Antibody edits against the tail tube GTA-gp10-like protein

The antibody Fv studied here covers a mostly helical face of the tail tube GTA-gp10-like protein, where hydrophobic side chains lie among charged ones, and extends onto a strand and an N-terminal loop.

Target: MAIEEKPFPLDVNEARGEVALWVDDVPLVLAAEMGRLSAVSTRLQCKSLNDLFLRLSDVEAAATVAGIELLTVKGKPLEAITKLKLKHFGDCRVAFLAVLAHHFDGEDPGNVEAADKAA

Starting design: VH: QVQLQESGPGLVKPSETLSLTCTVSGGKFRYKVWSWIRQPPGKGLEWIGYIMGDIVTYYNPSLKSRVTISVDTAKNQFSLNLNSVTAADTAVYYCARIELITQPTGGTFEVLDVWGQGTPVTVSS VL: DIVMTQSPLSLPVTPGEPASMSCRSSQSLDSFGGNNRLDWYLQKPGQSPQLLIYLASNRASGVSDRFSGSGSGTNFTLKISRVEAEDVGVYYCMQTFFQPTTFGPGTKVDIK

Predicted structure:
């Protein structure tokens, strides 16, 4: 018997740099809008943009929780955090890396305008 | 069609710094994920680390005290510096792109999808 | 670090016959949705490695359907349904479940 793939149940706007993430059975959509990155930086007391990016791209509990909570634009991030186990941190790391990469690739005027409106 | 080419000295003296450059052509350079991998003679592959956007770096813990990866966006190049080399650092060094892919089912994963040709480096004793 | 092992380390083959090799990880590579963060690379003699299989069972673009990957958790298999001369080389498995990314020691496929 083939295992049927689960479709992702939330709309993901890849043109705006949104990235899908599963934490256990909780679907989330992440975006690296500058306001959200600033909130993560403040929460983590980052010294620089480099510090923020390194902490989001590493397997660190405080940064992973902050990233899930503050970068989620769709889904239930607090539910995801209650289900978060060590085995999920790798998936989170890759999603954070992807959302950061997409943010810079998608810095045309349209993407910036959309990010400003997500507050 | 992205192409990567390693360059640098093929011979480095012990205790000195190994410096290699990877030139990227045929595709986007900024804010992609670029990596270095090495292969000692007759042995397997060892991942060294990566850089994204001249900001985000990760280095293999086995090497991190000696490794720096950096970017020159004006030249579409990224570089590897490995300090204090010994004979154990003799290897073929590869640069490669890490591609981040999201499946329609929502997972994101990494692959090393484009590799350079490799450049041999000998550390003379 | 996740330790990857491969068996056999040397696999002599006869063209036209099937071949099979295995990869084991020191911990589960199972990710969301049943995907496993295990990739296979082929390094042909004198060449750089090339991606063959990603997420345990998906062939990379341009890879012959003679190659198939399977497995989950800690145990993975790569099969070649009919070996051809150009399949000679070293096959590496690689995990991307946790940093640092690690490779297995390789299975060297040679013609008998």
């Amino acid at each position: 018997m083939a295992i049927e793939e689960k479709p992702f149940p939330l709309d993901v706007n890849e043109a705006r740099g949104e990235v899908a993430l599963w934490v256990d059975d909780v679907p989330l959509v992440l975006a690296a809008e500058m306001g959200r990155l600033s909130a993560v930086s403040t929460r983590l007391q980052c010294k620089s943009l480099n510090d923020l990016f390194l902490r989001l791209s590493d397997v660190e509990a405080a940064a992973t929780v902050a990233g899930i909570e503050l970068l989620t634009v769709k889904g239930k991030p607090l539910e995801a955090i209650t289900k978060l186990k060590l085995k999920h941190f790798g998936d989170c790391r890759v999603a954070f890396l992807a959302v950061l990469a997409h943010h810079f690739d998608g810095e045309d005027p349209g993407n910036v305008e959309a990010a400003d409106k997500a507050a | 069609q992205v192409q990567l080419q390693e360059s640098g000295p093929g011979l480095v003296k012990p205790s000195e710094t190994l410096s290699l450059t990877c030139t990227v052509s045929g595709g986007k350079f900024r804010y992609k994920v670029w990596s270095w991998i090495r292969q000692p003679p007759g042995k397997g592959l060892e991942w060294i680390g990566y850089i994204m956007g001249d900001i985000v770096t990760y280095y293999n813990p086995s090497l991190k005290s000696r490794v720096t990866i950096s970017v020159d966006t004006a030249k579409n190049q990224f570089s590897l510096n490995l300090n204090s080399v010994t004979a154990a650092d003799t290897a073929v060094y590869y640069c490669a792109r890490i591609e981040l892919i999201t499946q329609p089912t929502g997972g994101t994963f990494e692959v090393l999808d484009v590799w350079g040709q490799g450049t041999p480096v000998t550390v003379s004793s | 670090d996740i330790v990857m092992t491969q068996s056999p380390l040397s696999l002599p083959v006869t063209p036209g016959e099937p071949a099979s090799m295995s990869c084991r990880s020191s911990q589960s590579l199972d990710s969301f949705g049943g995907n496993n963060r295990l990739d296979w690379y082929l390094q042909k003699p004198g060449q750089s490695p090339q991606l063959l299989i990603y997420l345990a069972s998906n062939r990379a673009s341009g890879v012959s359907d003679r190659f198939s990957g399977s497995g989950s958790g800690t145990n993975f298999t790569l099969k070649i349904s009919r070996v051809e001369a150009e399949d000679v080389g070293v096959y590496y498995c690689m995990q991307t479940f946790f940093q640092p990314t690690t490779f297995g020691p390789g299975t060297k496929v040679d013609i008998k």

Binder residues carry H: for the heavy chain or L: for the light chain, and unprefixed residues belong to the target. Numbering runs sequentially along each chain. At the start, CDR-H2 rests against Phe53, Leu97, Leu100 and Ala101. CDR-H3 stretches from Leu97 and Ala98 to Trp22, which hydrogen-bonds to the backbone of H:Thr105. Salt bridges join H:Glu110 to Arg93 and L:Arg37 to Asp91.

All structures and binding outcomes here are computer predictions, not measurements. Each variant is made from, and compared with, the best design so far, called the incumbent.

1. H:T102Q + L:D30E is predicted to be helpful and becomes the incumbent. In CDR-H3, H:Thr102 has no stable partner, whereas the longer glutamine reaches Val19 and hydrogen-bonds to the backbone of Ala20. Neither L:Asp30 nor its replacement in CDR-L1 holds a contact. The new grip on the strand is the likelier cause, although the edits are not tested separately.

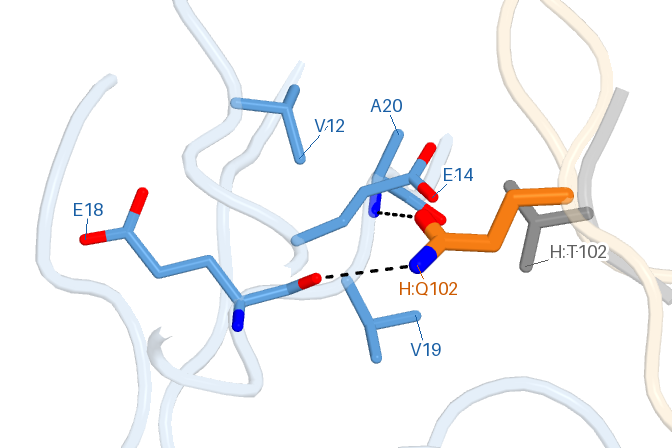
H:T102Q near Glu14, Val19 and Ala20, with the old side chain gray, the new one orange and target residues blue. Only one of the repeated predictions is pictured each time, with dashes for its possible hydrogen bonds; the description keeps to bonds found in a majority of the models.

2. L:G33M is predicted to be harmless but no help, so the incumbent stays. Methionine gives this CDR-L1 position a contact with Trp22 that glycine lacks, and H:Val56 gains one with Phe104. Extra contact does not automatically raise predicted affinity.

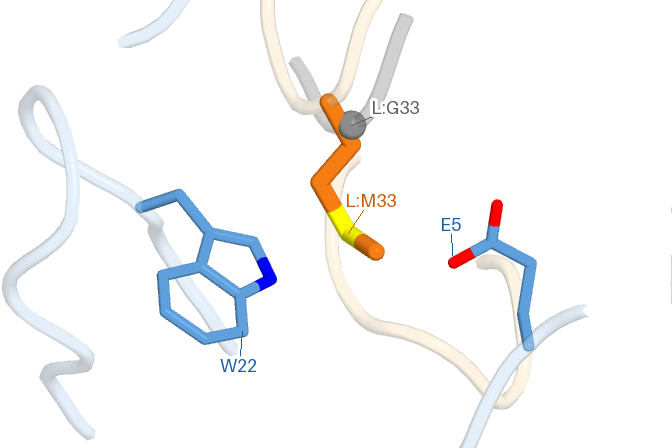
L:G33M with Glu5 and Trp22.

3. With H:D54N, predicted affinity increases, and the edit is carried forward. Neither residue at this CDR-H2 position touches the target consistently, so contacts do not explain the gain. Removing a negative charge may ease repulsion from the target's acidic C-terminal stretch.

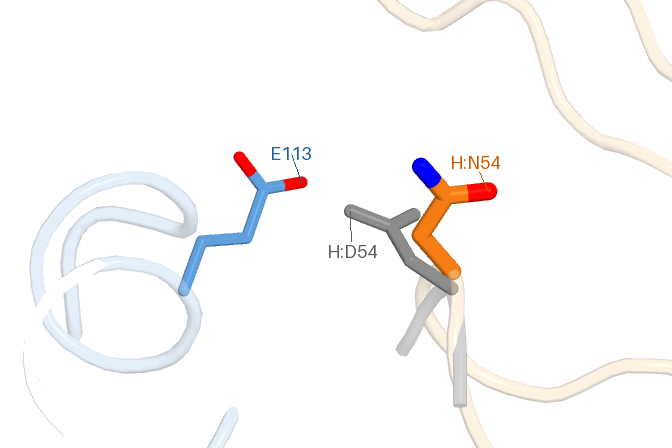
H:D54N with Glu113.

4. H:Q102R + L:F97N is predicted to weaken binding and is dropped. Arginine keeps the glutamine's contacts with Glu14 and the Glu18 backbone but gives up Val19 and the Ala20 hydrogen bond. In CDR-L3, L:Phe97 grazes Lys87 and Gly90, and asparagine only Gly90. The binder also shifts, parting H:Ile55 from Phe53 and L:Phe32 from Trp22. Either edit could be responsible.

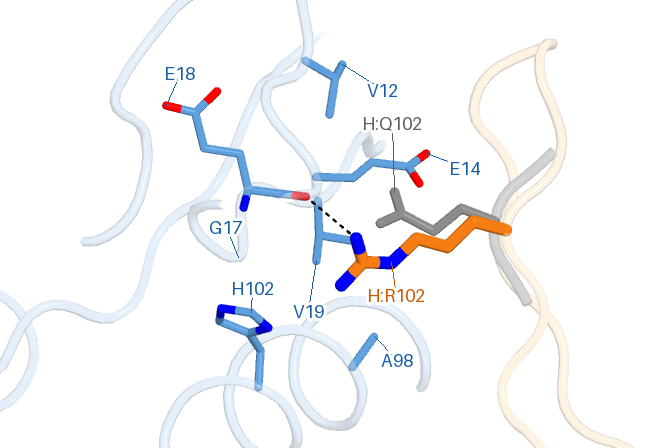
H:Q102R with Glu14, Glu18 and Val19.

5. H:G107S + L:F32Y is predicted to be harmful and is not kept. Serine loses the glycine's faint contacts with Ala20 and Trp22. Tyrosine lies against Trp22, Asp24 and Asp25 as phenylalanine does, and adds a hydrogen bond from its backbone to Asp91. CDR-H3 may need the glycine's flexibility, but a cost from tyrosine cannot be excluded.

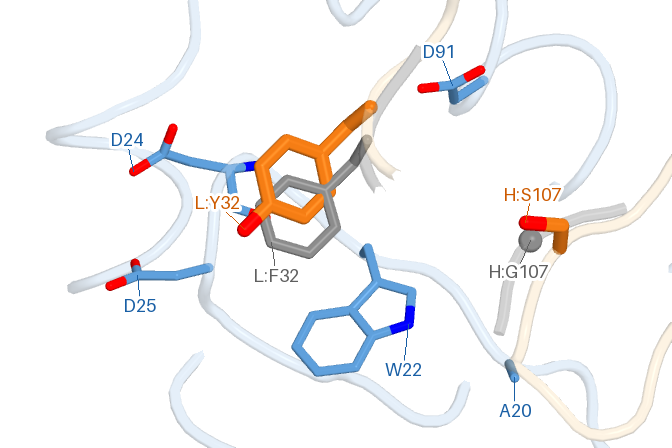
H:G107S + L:F32Y with Ala20, Trp22, Asp24, Asp25 and Asp91.

6. H:T105W sharply decreases predicted affinity, and the incumbent stands. The backbone hydrogen bond to Trp22 survives, but the threonine's contact with Glu5 disappears, as does that of H:Tyr50 with Leu97. New contacts elsewhere do not compensate. The indole is probably too bulky for this spot beside the N-terminal loop.

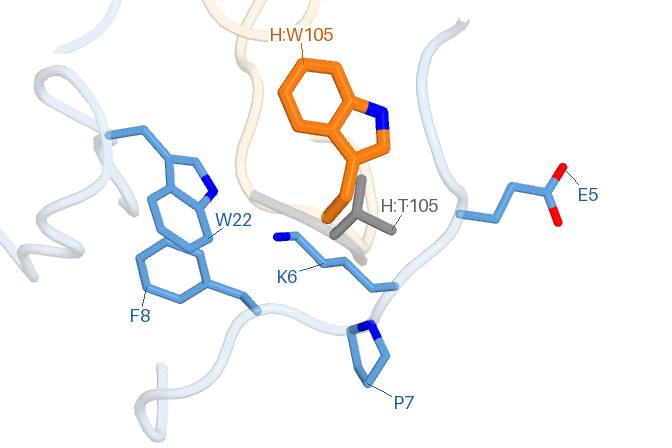
H:T105W with Glu5, Lys6, Pro7, Phe8 and Trp22.

7. H:V56L + H:G106L is predicted to be very harmful and is discarded. H:Leu56 adds Leu49, Asn50 and Phe104 to the valine's contact with Phe53, while H:Leu106 loses the glycine's light touch on Phe8, Ala20 and Trp22. The binder moves, H:Ile55 leaves Phe53 and Phe104, and the bond from H:Thr105 to Trp22 breaks. Added bulk at either site could displace these neighbours.

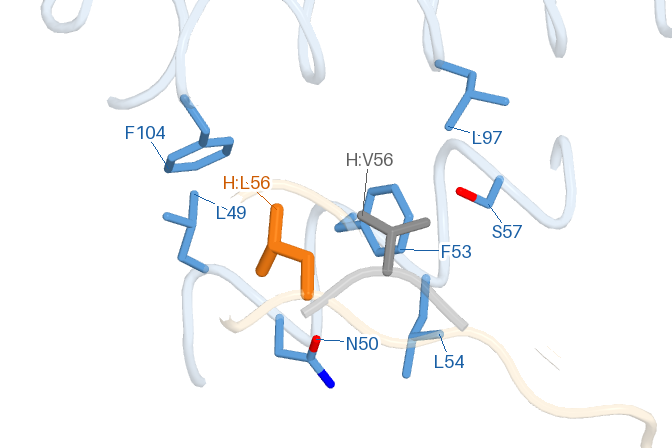
H:V56L with Leu49, Asn50, Phe53 and Phe104.

8. H:G106Y is predicted to weaken binding greatly and is not retained. Like leucine, tyrosine finds no lasting contact here, and H:Thr105 again loses its bond to Trp22, although H:Thr108 gains one to the Ala20 backbone. The shared pattern suggests that glycine lets CDR-H3 lie close to the strand in a way large residues cannot.

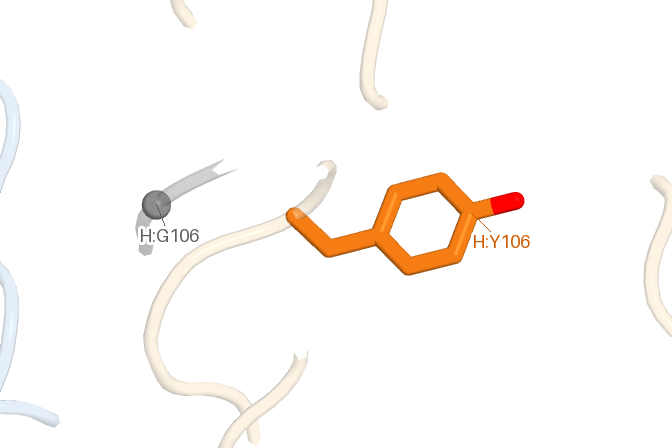
H:G106Y, with the old binder laid onto the new pose and no target residue close enough to be drawn.

9. For L:F97L, predicted affinity decreases, so phenylalanine stays. Leucine sits more firmly on Gly90 but no longer brushes Lys87, and the adjacent L:Phe98 loses Gly90. The longer, flat aromatic side chain may fit this helical surface better than a branched one.

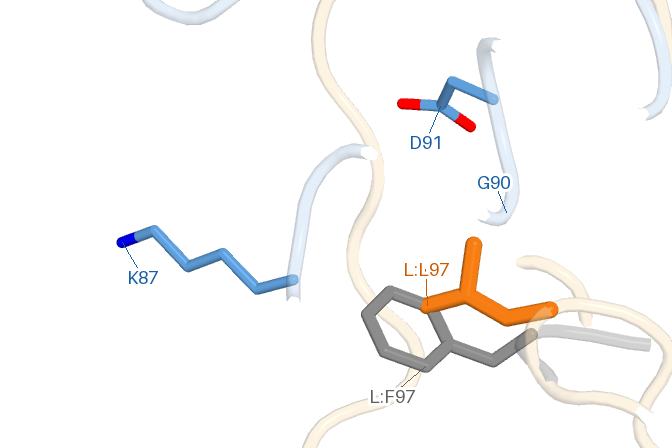
L:F97L with Lys87, Gly90 and Asp91.

10. H:I55T + H:Y58W, both in CDR-H2, is predicted to be harmful and is set aside. Isoleucine nestles against Asn50, Phe53 and Phe104, whereas the smaller, polar threonine only skims Asn50. Tryptophan trades the tyrosine's marginal contact with Asp58 for equally marginal ones with Phe53 and Leu54. The binder repositions, and H:Tyr50 loses Leu97. Lost hydrophobic packing is a plausible cause, though neither edit is isolated.

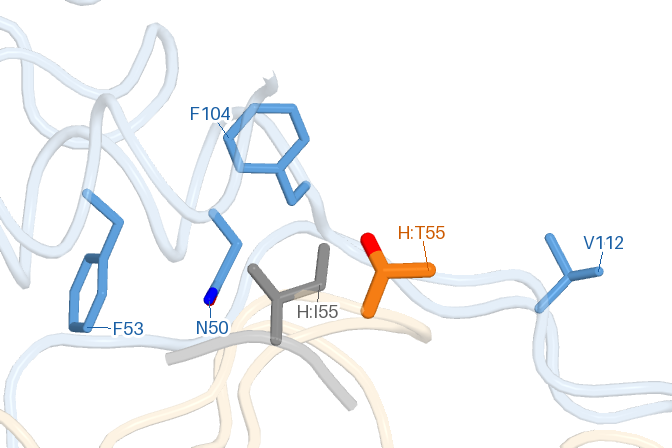
H:I55T with Asn50, Phe53 and Phe104.

11. H:Y31N is predicted to strengthen binding and joins the incumbent. In CDR-H1, tyrosine hardly reaches Ala101, while asparagine settles against Phe104 and Asp105 and hydrogen-bonds to the latter. A short amide able to donate a hydrogen bond seems to suit this acidic end of the helix better than a large ring.

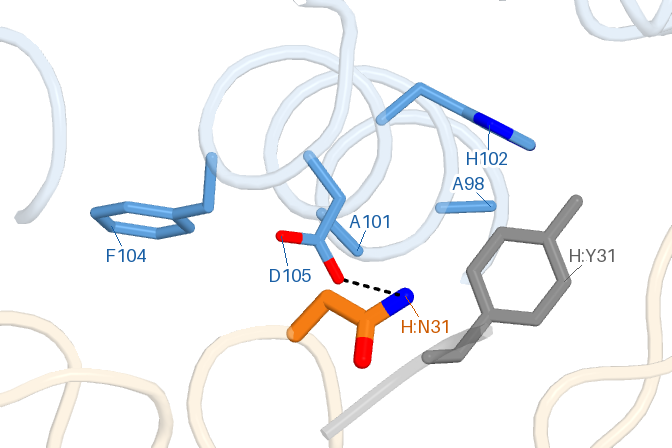
H:Y31N with Ala101, Phe104 and Asp105.

12. L:G33M, tried again on the present incumbent, is predicted to be very harmful and is rejected. Methionine reaches Ile3 and Trp22, where glycine holds no contact, but H:Asn31 loses its hydrogen bond to Asp105. Variant 2 has no such bond to lose, which may explain why the same edit is neutral there. An edit's effect can depend on the rest of the design.

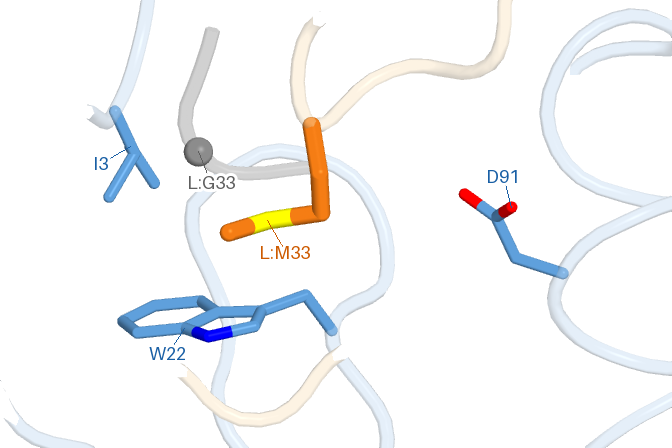
L:G33M with Ile3, Trp22 and Asp91.

13. With H:I55M, predicted affinity decreases steeply, and isoleucine is kept. Methionine leaves Asn50, Phe53 and Phe104 for Glu14 as the binder changes position. H:Asn31 loses its bond to Asp105, and L:Phe97 comes away from Lys87. Hydrophobicity alone appears insufficient here. Read with variant 10, the result suggests a need for both the branched shape and the nonpolar bulk of isoleucine.

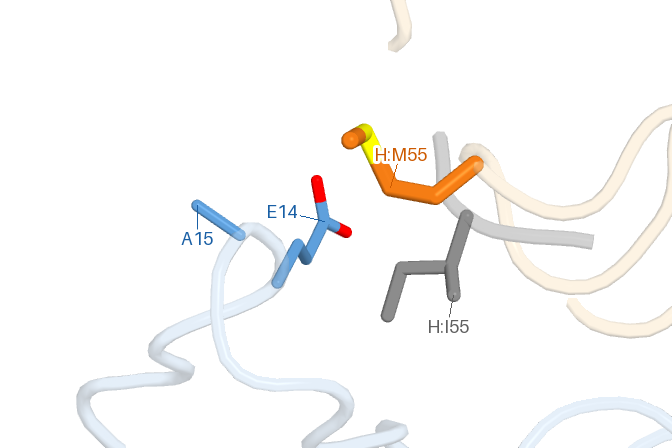
H:I55M with Glu14 and Ala15, the old binder laid onto the new pose.

14. L:F32S leaves predicted affinity about unchanged, and the incumbent remains. Serine preserves the contact with Trp22 and the backbone hydrogen bond to Asp91. It stops packing against Asp91 but meets Asp24 and bonds to its backbone. Elsewhere, salt bridges form from H:Lys28 to Asp105 and from H:Arg30 to Asp108. These polar gains may offset the loss of the ring.

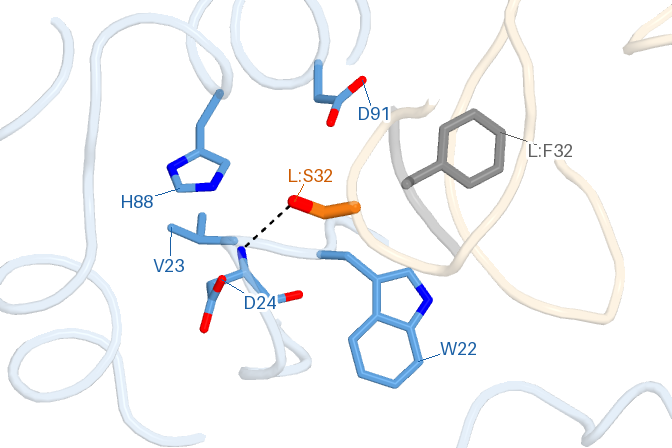
L:F32S with Trp22, Asp24 and Asp91.

15. L:R37H is predicted to weaken binding severely and is not adopted. This CDR-L1 arginine forms a salt bridge with Asp91, which histidine, shorter and mostly uncharged, scarcely reaches. L:Phe97 also loses Lys87. The missing charge pair probably outweighs the contacts gained elsewhere.

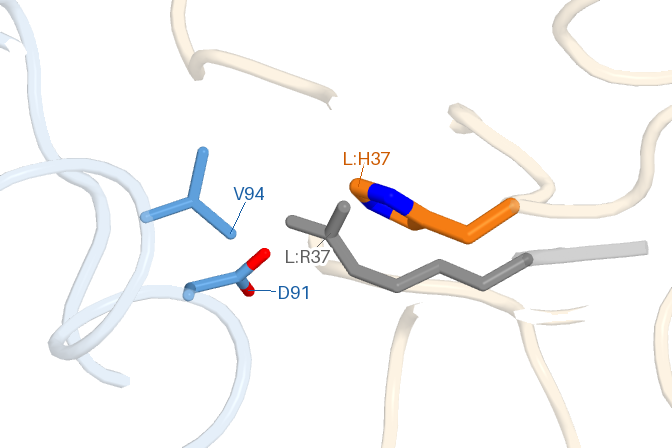
L:R37H with Asp91 and Val94.

16. L:S31E is predicted to be strongly harmful, so serine stays. Where serine lightly touches Asp91, glutamate places a negative charge beside that carboxylate, and L:Phe97 again parts from Lys87. Repulsion is the likely cause, and a new salt bridge between H:Lys28 and Asp105 does not make up for it.

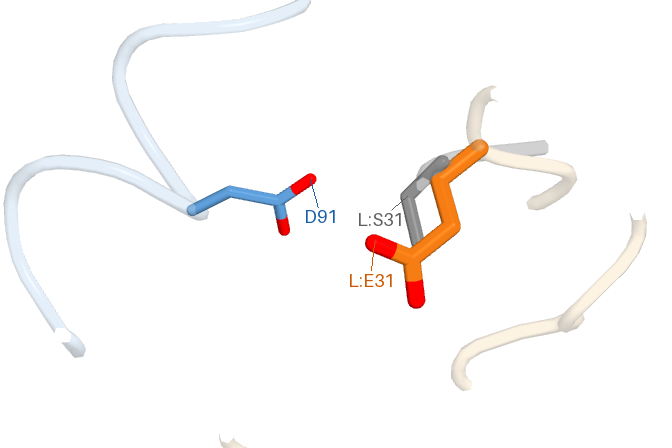
L:S31E with Asp91.

The best design overall carries H:Y31N + H:D54N + H:T102Q + L:D30E. It is predicted to bind far better than the starting design, and its interface is modelled with confidence.

Final design: VH: QVQLQESGPGLVKPSETLSLTCTVSGGKFRNKVWSWIRQPPGKGLEWIGYIMGNIVTYYNPSLKSRVTISVDTAKNQFSLNLNSVTAADTAVYYCARIELIQQPTGGTFEVLDVWGQGTPVTVSS VL: DIVMTQSPLSLPVTPGEPASMSCRSSQSLESFGGNNRLDWYLQKPGQSPQLLIYLASNRASGVSDRFSGSGSGTNFTLKISRVEAEDVGVYYCMQTFFQPTTFGPGTKVDIK

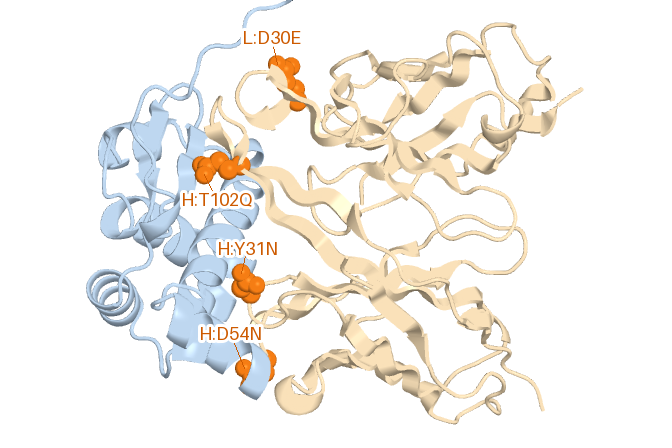
The whole final complex, with the target pale blue, the binder pale orange and side chains that differ from the start as orange spheres.

The predictions favor a hydrophobic centre on the target's helices. H:Ile55 and H:Val56 cover Phe53, while H:Tyr50, H:Met52 and H:Leu100 cover the face running from Leu97 to Phe104. Among the residues tried in its place, none matches the branched, nonpolar H:Ile55. Around this centre, the predictions favor neutral amides: H:Asn31 bonding to Asp105, H:Asn54 in place of an acid, and probably H:Gln102 bonding to the Ala20 backbone, though it arrives together with L:Glu30.

On the light chain, they favor the long, positive L:Arg37 opposite Asp91, the small, uncharged L:Ser31 beside it, and the aromatic L:Phe97 against Lys87. L:Phe32 is more tolerant and can give way to serine. They disfavor negative charge near Asp91, bulky replacements for H:Thr105 or H:Gly106 where CDR-H3 meets Trp22, and, in the improved design, methionine in place of L:Gly33.